Designing a nanobody against a ChrR-like cupin

The target is a ChrR-like cupin domain-containing protein from Pseudomonadota.

Target sequence: MLHLTKSARQYEETGIPGVRFSTVWGENGTGSDFIAFEAGARFPLHDHEGPEEILMVSGKIRFGDLVMSPGDYLRMGPGEQHDAEALEDSVFFLAHIGGAIIKE

Starting nanobody, numbered sequentially like the target: QVQLVESGGGLVQPRGSLRLSCAASGFDIDDFLMSWYRQAPGKEREMVSTIFLRIGAINYSDSVKGRFTISRDNAKNTVYLHMNSLKPEDTAVYYCNARRNKINPWGQGTQVTVSS

The two are predicted to dock like this:
Amino acid sequence: MLHLTKSARQYEETGIPGVRFSTVWGENGTGSDFIAFEAGARFPLHDHEGPEEILMVSGKIRFGDLVMSPGDYLRMGPGEQHDAEALEDSVFFLAHIGGAIIKE
Amino acid sequence: QVQLVESGGGLVQPRGSLRLSCAASGFDIDDFLMSWYRQAPGKEREMVSTIFLRIGAINYSDSVKGRFTISRDNAKNTVYLHMNSLKPEDTAVYYCNARRNKINPWGQGTQVTVSS
């Protein structure tokens, strides 16, 4: 059993300006995180190796052509590329499997 | 013991290519924000590229976008910087960095020199 209160979240830099994350759990690239966006922050277009599930917690984020509000759910498979832009300060829950990007 | 060892630097002609390697030990690179930085003589150290596979985050500085690609090999616990279309302005010592919470190790650096 793993329990994480909202006040216990510890946000760290993702390397993308205005985007931070707080880990719930993780192992070998699989896990769950809360992702926080500052208003106007953008997550650039990228590929996924495994499925991702997103549950909006607060704020408003545009994922590709979709605008997501609190309570909205999104599931994406490999090869479903998208960008994201926060329309206001936002938080979502992310569950993901794998994450390897192999380019030789 | 947490260590980062860079390799692959050298002398290259303009428009040439080079691949830098950062071999990590003592931790899993998938759990860390892995970065390449560079420092040219008389300049401050600057970010070149970052990769954080946990959430699929990849970023490049504007000066290298479209020319450099960051990647990794989990079996070797190694991060790469593929450098193409090299310019004299890319001449610098390139450093590998890993960051997670209070852990922030650096490699010793590898020299890249692009002849003019």

All structures and binding outcomes here are computed predictions, not measurements.

1. Problem: Binder Leu33, in CDR1, rests against target Thr14 and Gly15. What does L33I do? Solution: The modelled interaction is essentially unchanged, so the starting design remains the running best. Isoleucine keeps Thr14 but loses Gly15, and its similar size and hydrophobicity probably make it an even trade.

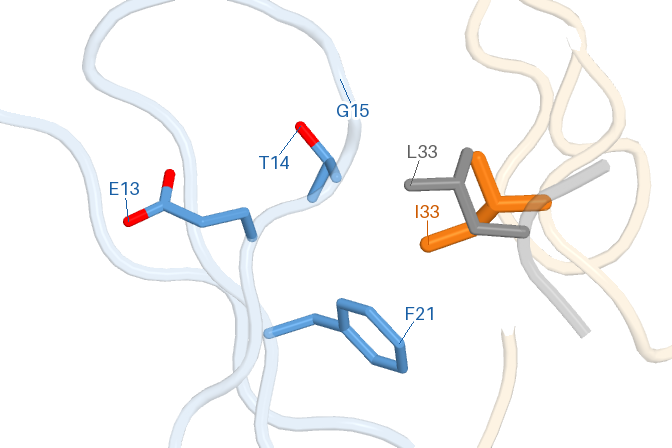
L33I beside target Glu13, Thr14, Gly15 and Phe21, with the old side chain gray, the new one orange and target residues blue. The close-ups each come from a single predicted structure, whose polar contacts are dashed; a bond that most other predictions lack is treated as absent in the text.

2. Problem: Binder Leu53 (CDR2) only grazes target Ala100, and binder Arg99 (CDR3) only grazes target Glu13. What follows from L53W/R99K? Solution: The modelled interaction gets much stronger, and both edits are carried forward. Trp53 lies against target Gly29, Gly99, Ala100 and Ile102 and hydrogen-bonds to the Ala100 backbone, while Lys99 forms a salt bridge with Glu13. Either edit could contribute, and this candidate cannot separate them.

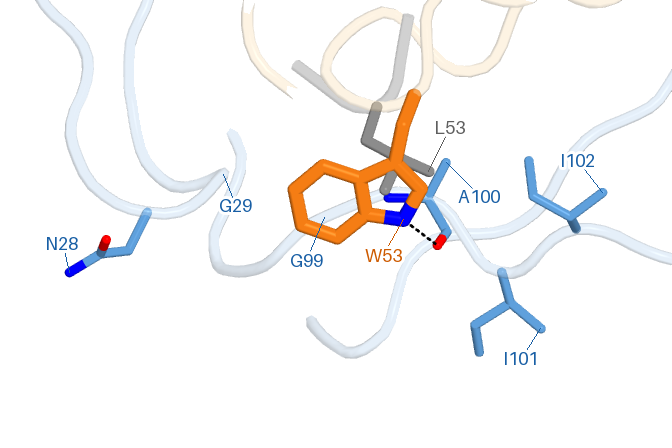
L53W near target Gly29, Gly99, Ala100 and Ile102.

3. Problem: Binder Trp53 spans that patch of target loops. How does W53F compare? Solution: The modelled interaction weakens, and tryptophan stays. Phe53 makes only a backbone-to-backbone hydrogen bond with target Ala100. Its smaller ring, which has no NH to donate, probably covers this glycine-rich surface less well.

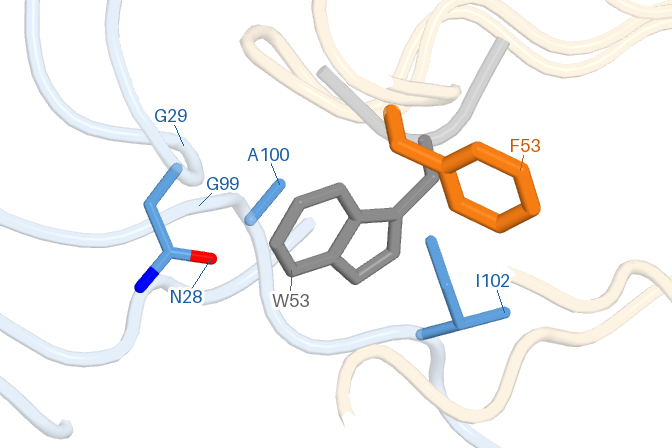
W53F near target Gly29, Gly99, Ala100 and Ile102.

4. Problem: Binder Asn101, in CDR3, hydrogen-bonds through its backbone to target Glu12. What happens with N101R? Solution: The modelled interaction gets stronger, making this candidate the running best. Arg101 keeps the backbone bond, lies along Glu12 and forms a salt bridge with it. Matching that acid with a positive charge is the likely benefit.

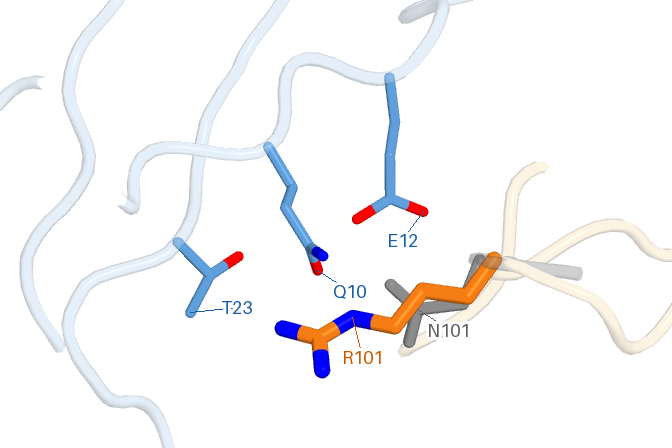
N101R near target Gln10, Glu12 and Thr23.

5. Problem: Binder Phe52, in CDR2, sits against target Phe21. What is the effect of F52N? Solution: A much weaker modelled interaction results, and the edit is dropped. Asn52 touches target Thr14 and hydrogen-bonds to the backbones of Glu13 and Thr14, but leaves Phe21. The polar bonds apparently cannot replace hydrophobic contact with that ring.

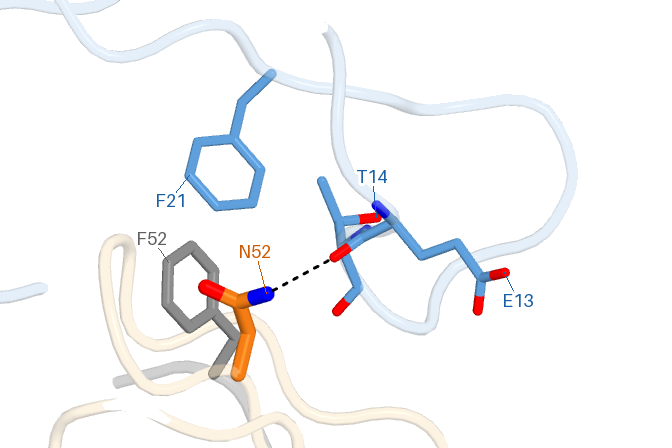
F52N near target Glu13, Thr14 and Phe21.

6. Problem: Binder Arg101 engages target Glu12 with both backbone and side chain. How does R101F fare? Solution: The modelled interaction gets weaker, so arginine is kept. Phe101 preserves only the backbone bond, and the missing salt bridge is the probable cost.

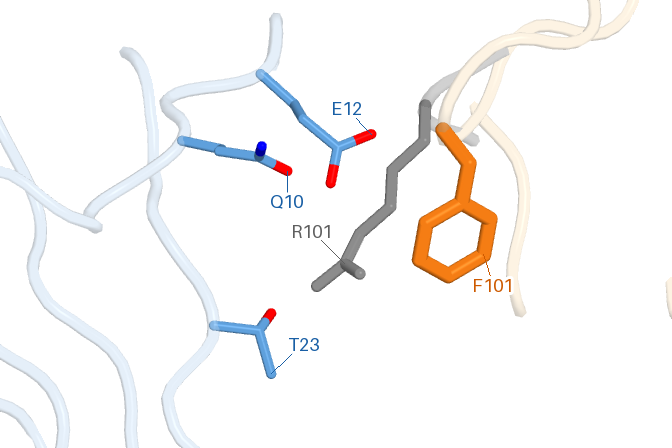
R101F near target Gln10, Glu12 and Thr23.

7. Problem: Binder Asn59, in CDR2, hydrogen-bonds to the backbone of target Gly15 and touches Ile16. What does N59R bring? Solution: The modelled interaction becomes far weaker, and the running best stands. Arg59 reaches target Pro17 but gives up both earlier contacts. A short amide seems to fit this loop better than a long, charged side chain.

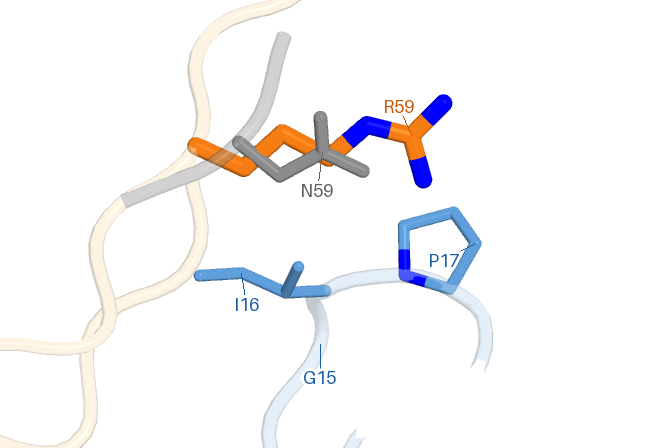
N59R near target Gly15, Ile16 and Pro17.

8. Problem: Binder Trp53 now contacts target Asn28, Gly29, Gly99 and Ala100, and binder Arg101 pairs with target Glu12. What comes of W53Y/R101N? Solution: Together they weaken the modelled interaction, and neither is kept. Tyr53 touches target Gly99, Ala100 and Ile102 and hydrogen-bonds to Glu49, but loses the bonds to Ala100. Asn101 loses the salt bridge. Undoing the gain of candidate 4 probably explains at least part of the decline, leaving tyrosine's own effect uncertain.

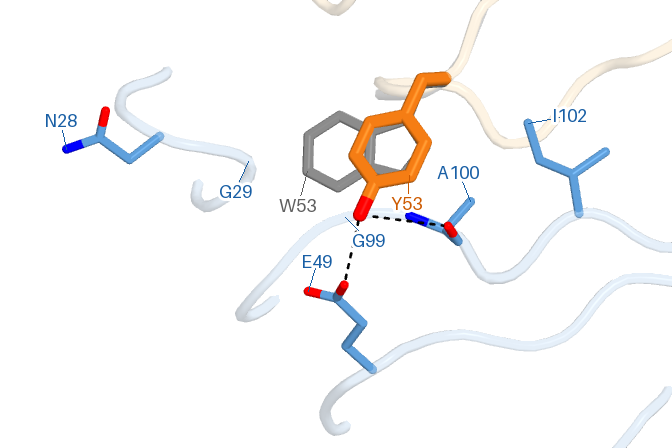
W53Y near target Gly29, Glu49, Gly99, Ala100 and Ile102.

9. Problem: In CDR2, binder Phe52 meets target Phe21, and binder Ile55 meets target Thr14. What does F52P/I55T do? Solution: The modelled interaction is far weaker, and both edits are discarded. No reliable docking arrangement is predicted, so there are no new contacts to interpret. Proline may distort the loop and threonine reduces hydrophobic surface, but neither can be singled out.

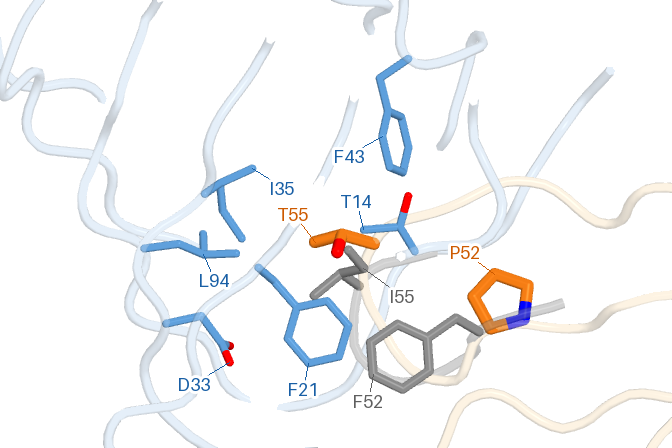
F52P/I55T near target Thr14, Phe21, Ile35, Phe43 and Leu94.

10. Problem: Binder Ile58, in CDR2, touches target Ile102. What changes with I58Y? Solution: The modelled interaction gets weaker, so isoleucine remains. Tyr58 keeps Ile102, adds target Pro44 and hydrogen-bonds to the Leu45 backbone. However, binder Leu33 loses target Glu13 and Gly15, and binder Trp53 loses target Gly99, suggesting that the larger ring shifts the binder's seating.

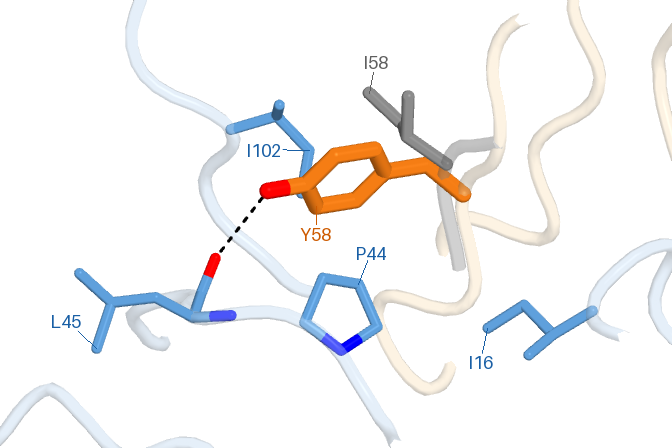
I58Y near target Pro44, Leu45 and Ile102.

11. Problem: Binder Gly56, in CDR2, makes only slight contact with target Phe43, His46 and Ala100. How does G56R turn out? Solution: The result is a weaker modelled interaction, and glycine is retained. Arg56 forms a salt bridge with target Glu49, but binder Trp53 loses target Gly99 and its backbone-to-backbone bond with Ala100. The loop may need glycine's small size or flexibility.

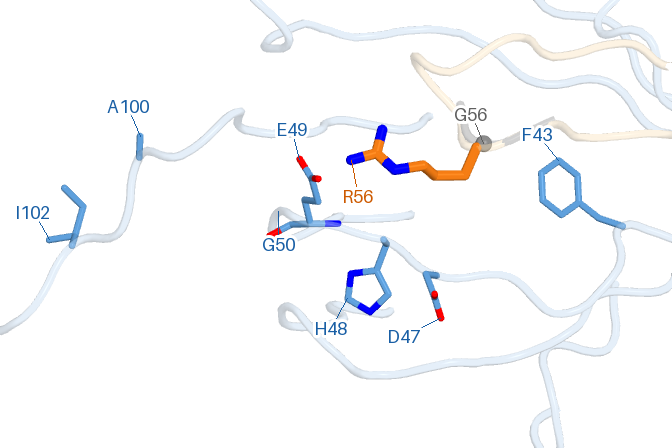
G56R near target Phe43, His48, Glu49 and Ala100.

12. Problem: Binder Leu33 lies along target Glu13, Thr14 and Gly15 in the running best. What about L33F? Solution: The modelled interaction weakens sharply, and leucine stays. Phe33 keeps Thr14 and reaches target Phe21 but leaves the other two, while binder Arg101 loses its backbone bond to target Glu12. Since isoleucine is tolerated, the ring is probably too bulky.

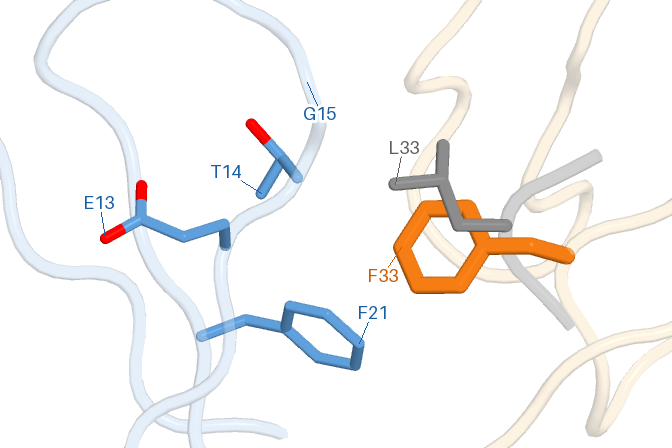
L33F near target Glu13, Thr14, Gly15 and Phe21.

13. Problem: Binder Arg54, in CDR2, forms a salt bridge with target Asp33 and a hydrogen bond to the Trp25 backbone. What does R54K do? Solution: The modelled interaction gets weaker, and the edit is set aside. Lys54 keeps the salt bridge and gains a hydrogen bond to target Thr23 and contact with His96, but loses Trp25. Charge alone seems insufficient, perhaps because arginine's broad tip can hold both Asp33 and that backbone.

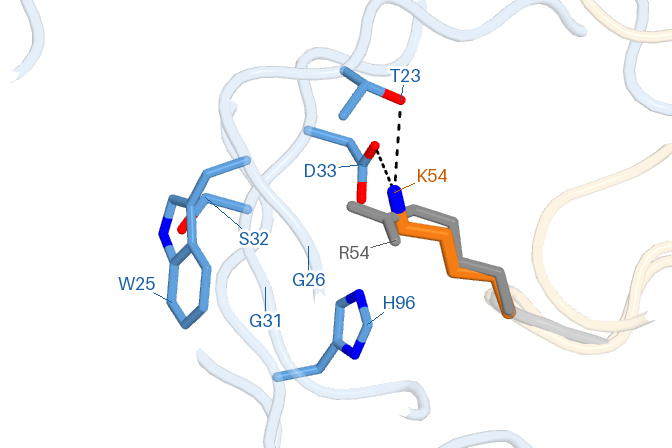
R54K near target Thr23, Trp25, Asp33 and His96.

14. Problem: Binder Arg101 has a salt bridge and a backbone bond to target Glu12. Where does R101Y lead? Solution: It leads to a weaker modelled interaction, leaving the running best unchanged. Tyr101 holds only the backbone bond, as asparagine and phenylalanine do. All three are neutral, which supports a preference for positive charge.

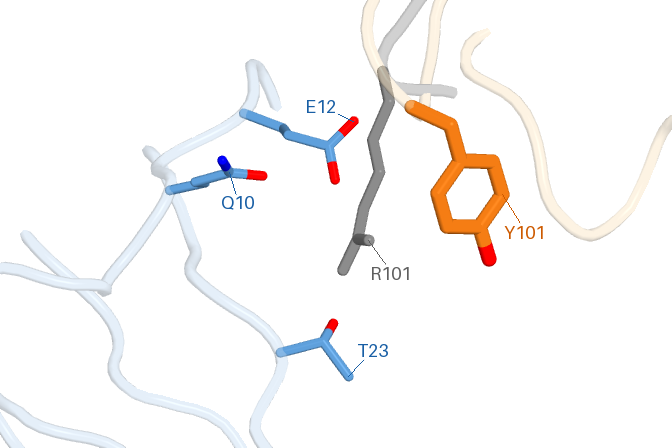
R101Y near target Gln10, Glu12 and Thr23.

15. Problem: Binder Phe52 leans on target Phe21. What is the outcome of F52L? Solution: The modelled interaction strengthens, and this candidate becomes the running best. Leu52 touches both Phe21 and target Thr14, and binder Ile55 also reaches Phe21. Leucine probably fits more neatly than phenylalanine while supplying the hydrophobic surface that asparagine lacks.

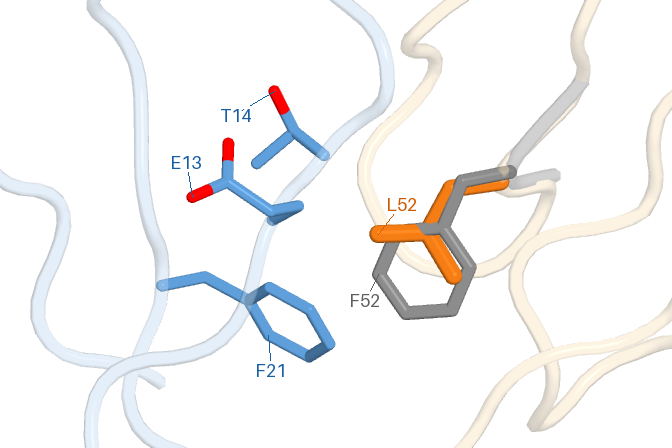
F52L near target Glu13, Thr14 and Phe21.

16. Problem: Binder Arg100, in CDR3, also forms a salt bridge with target Glu12. What follows from R100T? Solution: The modelled interaction gets weaker, so Arg100 is kept. Thr100 hardly reaches Glu12, and a new contact between binder Arg101 and target Gln10 apparently does not make up for the lost charge pair.

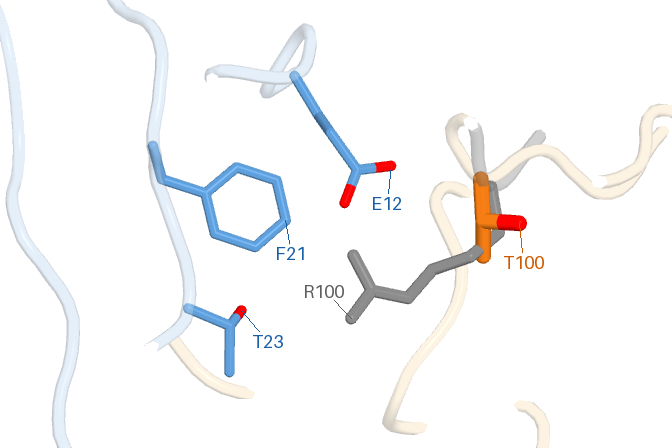
R100T near target Glu12, Phe21 and Thr23.

The best design overall is candidate 15, carrying F52L/L53W/R99K/N101R. Its modelled interaction is much stronger than the starting design's, and its interface is predicted with confidence.

Final sequence: QVQLVESGGGLVQPRGSLRLSCAASGFDIDDFLMSWYRQAPGKEREMVSTILWRIGAINYSDSVKGRFTISRDNAKNTVYLHMNSLKPEDTAVYYCNAKRRKINPWGQGTQVTVSS

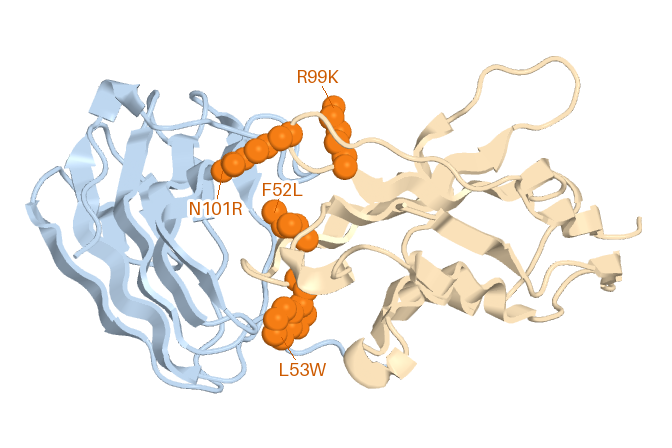
The final complex, with the target pale blue, the binder pale orange and side chains that differ from the start as orange spheres.

The predictions favor a binder that leads with CDR2. They prefer leucine at binder position 52, against target Thr14 and Phe21, with Ile55 and Ala57 extending the hydrophobic contact to target Ile16, Ile35 and Phe43. Binder Trp53 suits the target loops around Gly29 and Ala100, binder Arg54 links target Asp33 and the Trp25 backbone, and binder Asn59 meets the backbone of target Gly15.

Outside CDR2, they favor a medium-sized aliphatic side chain at binder position 33 and arginines at 100 and 101, both paired with target Glu12. Binder Lys99 is retained, but its separate value is untested and its salt bridge is not seen in the final model.

The predictions argue against aromatic rings at binder positions 33 and 58, arginine at 56 or 59, asparagine at 52, phenylalanine at 53, lysine at 54, and neutral residues at 100 or 101. On this target, a new hydrogen bond or salt bridge tends to help only when the established contacts survive.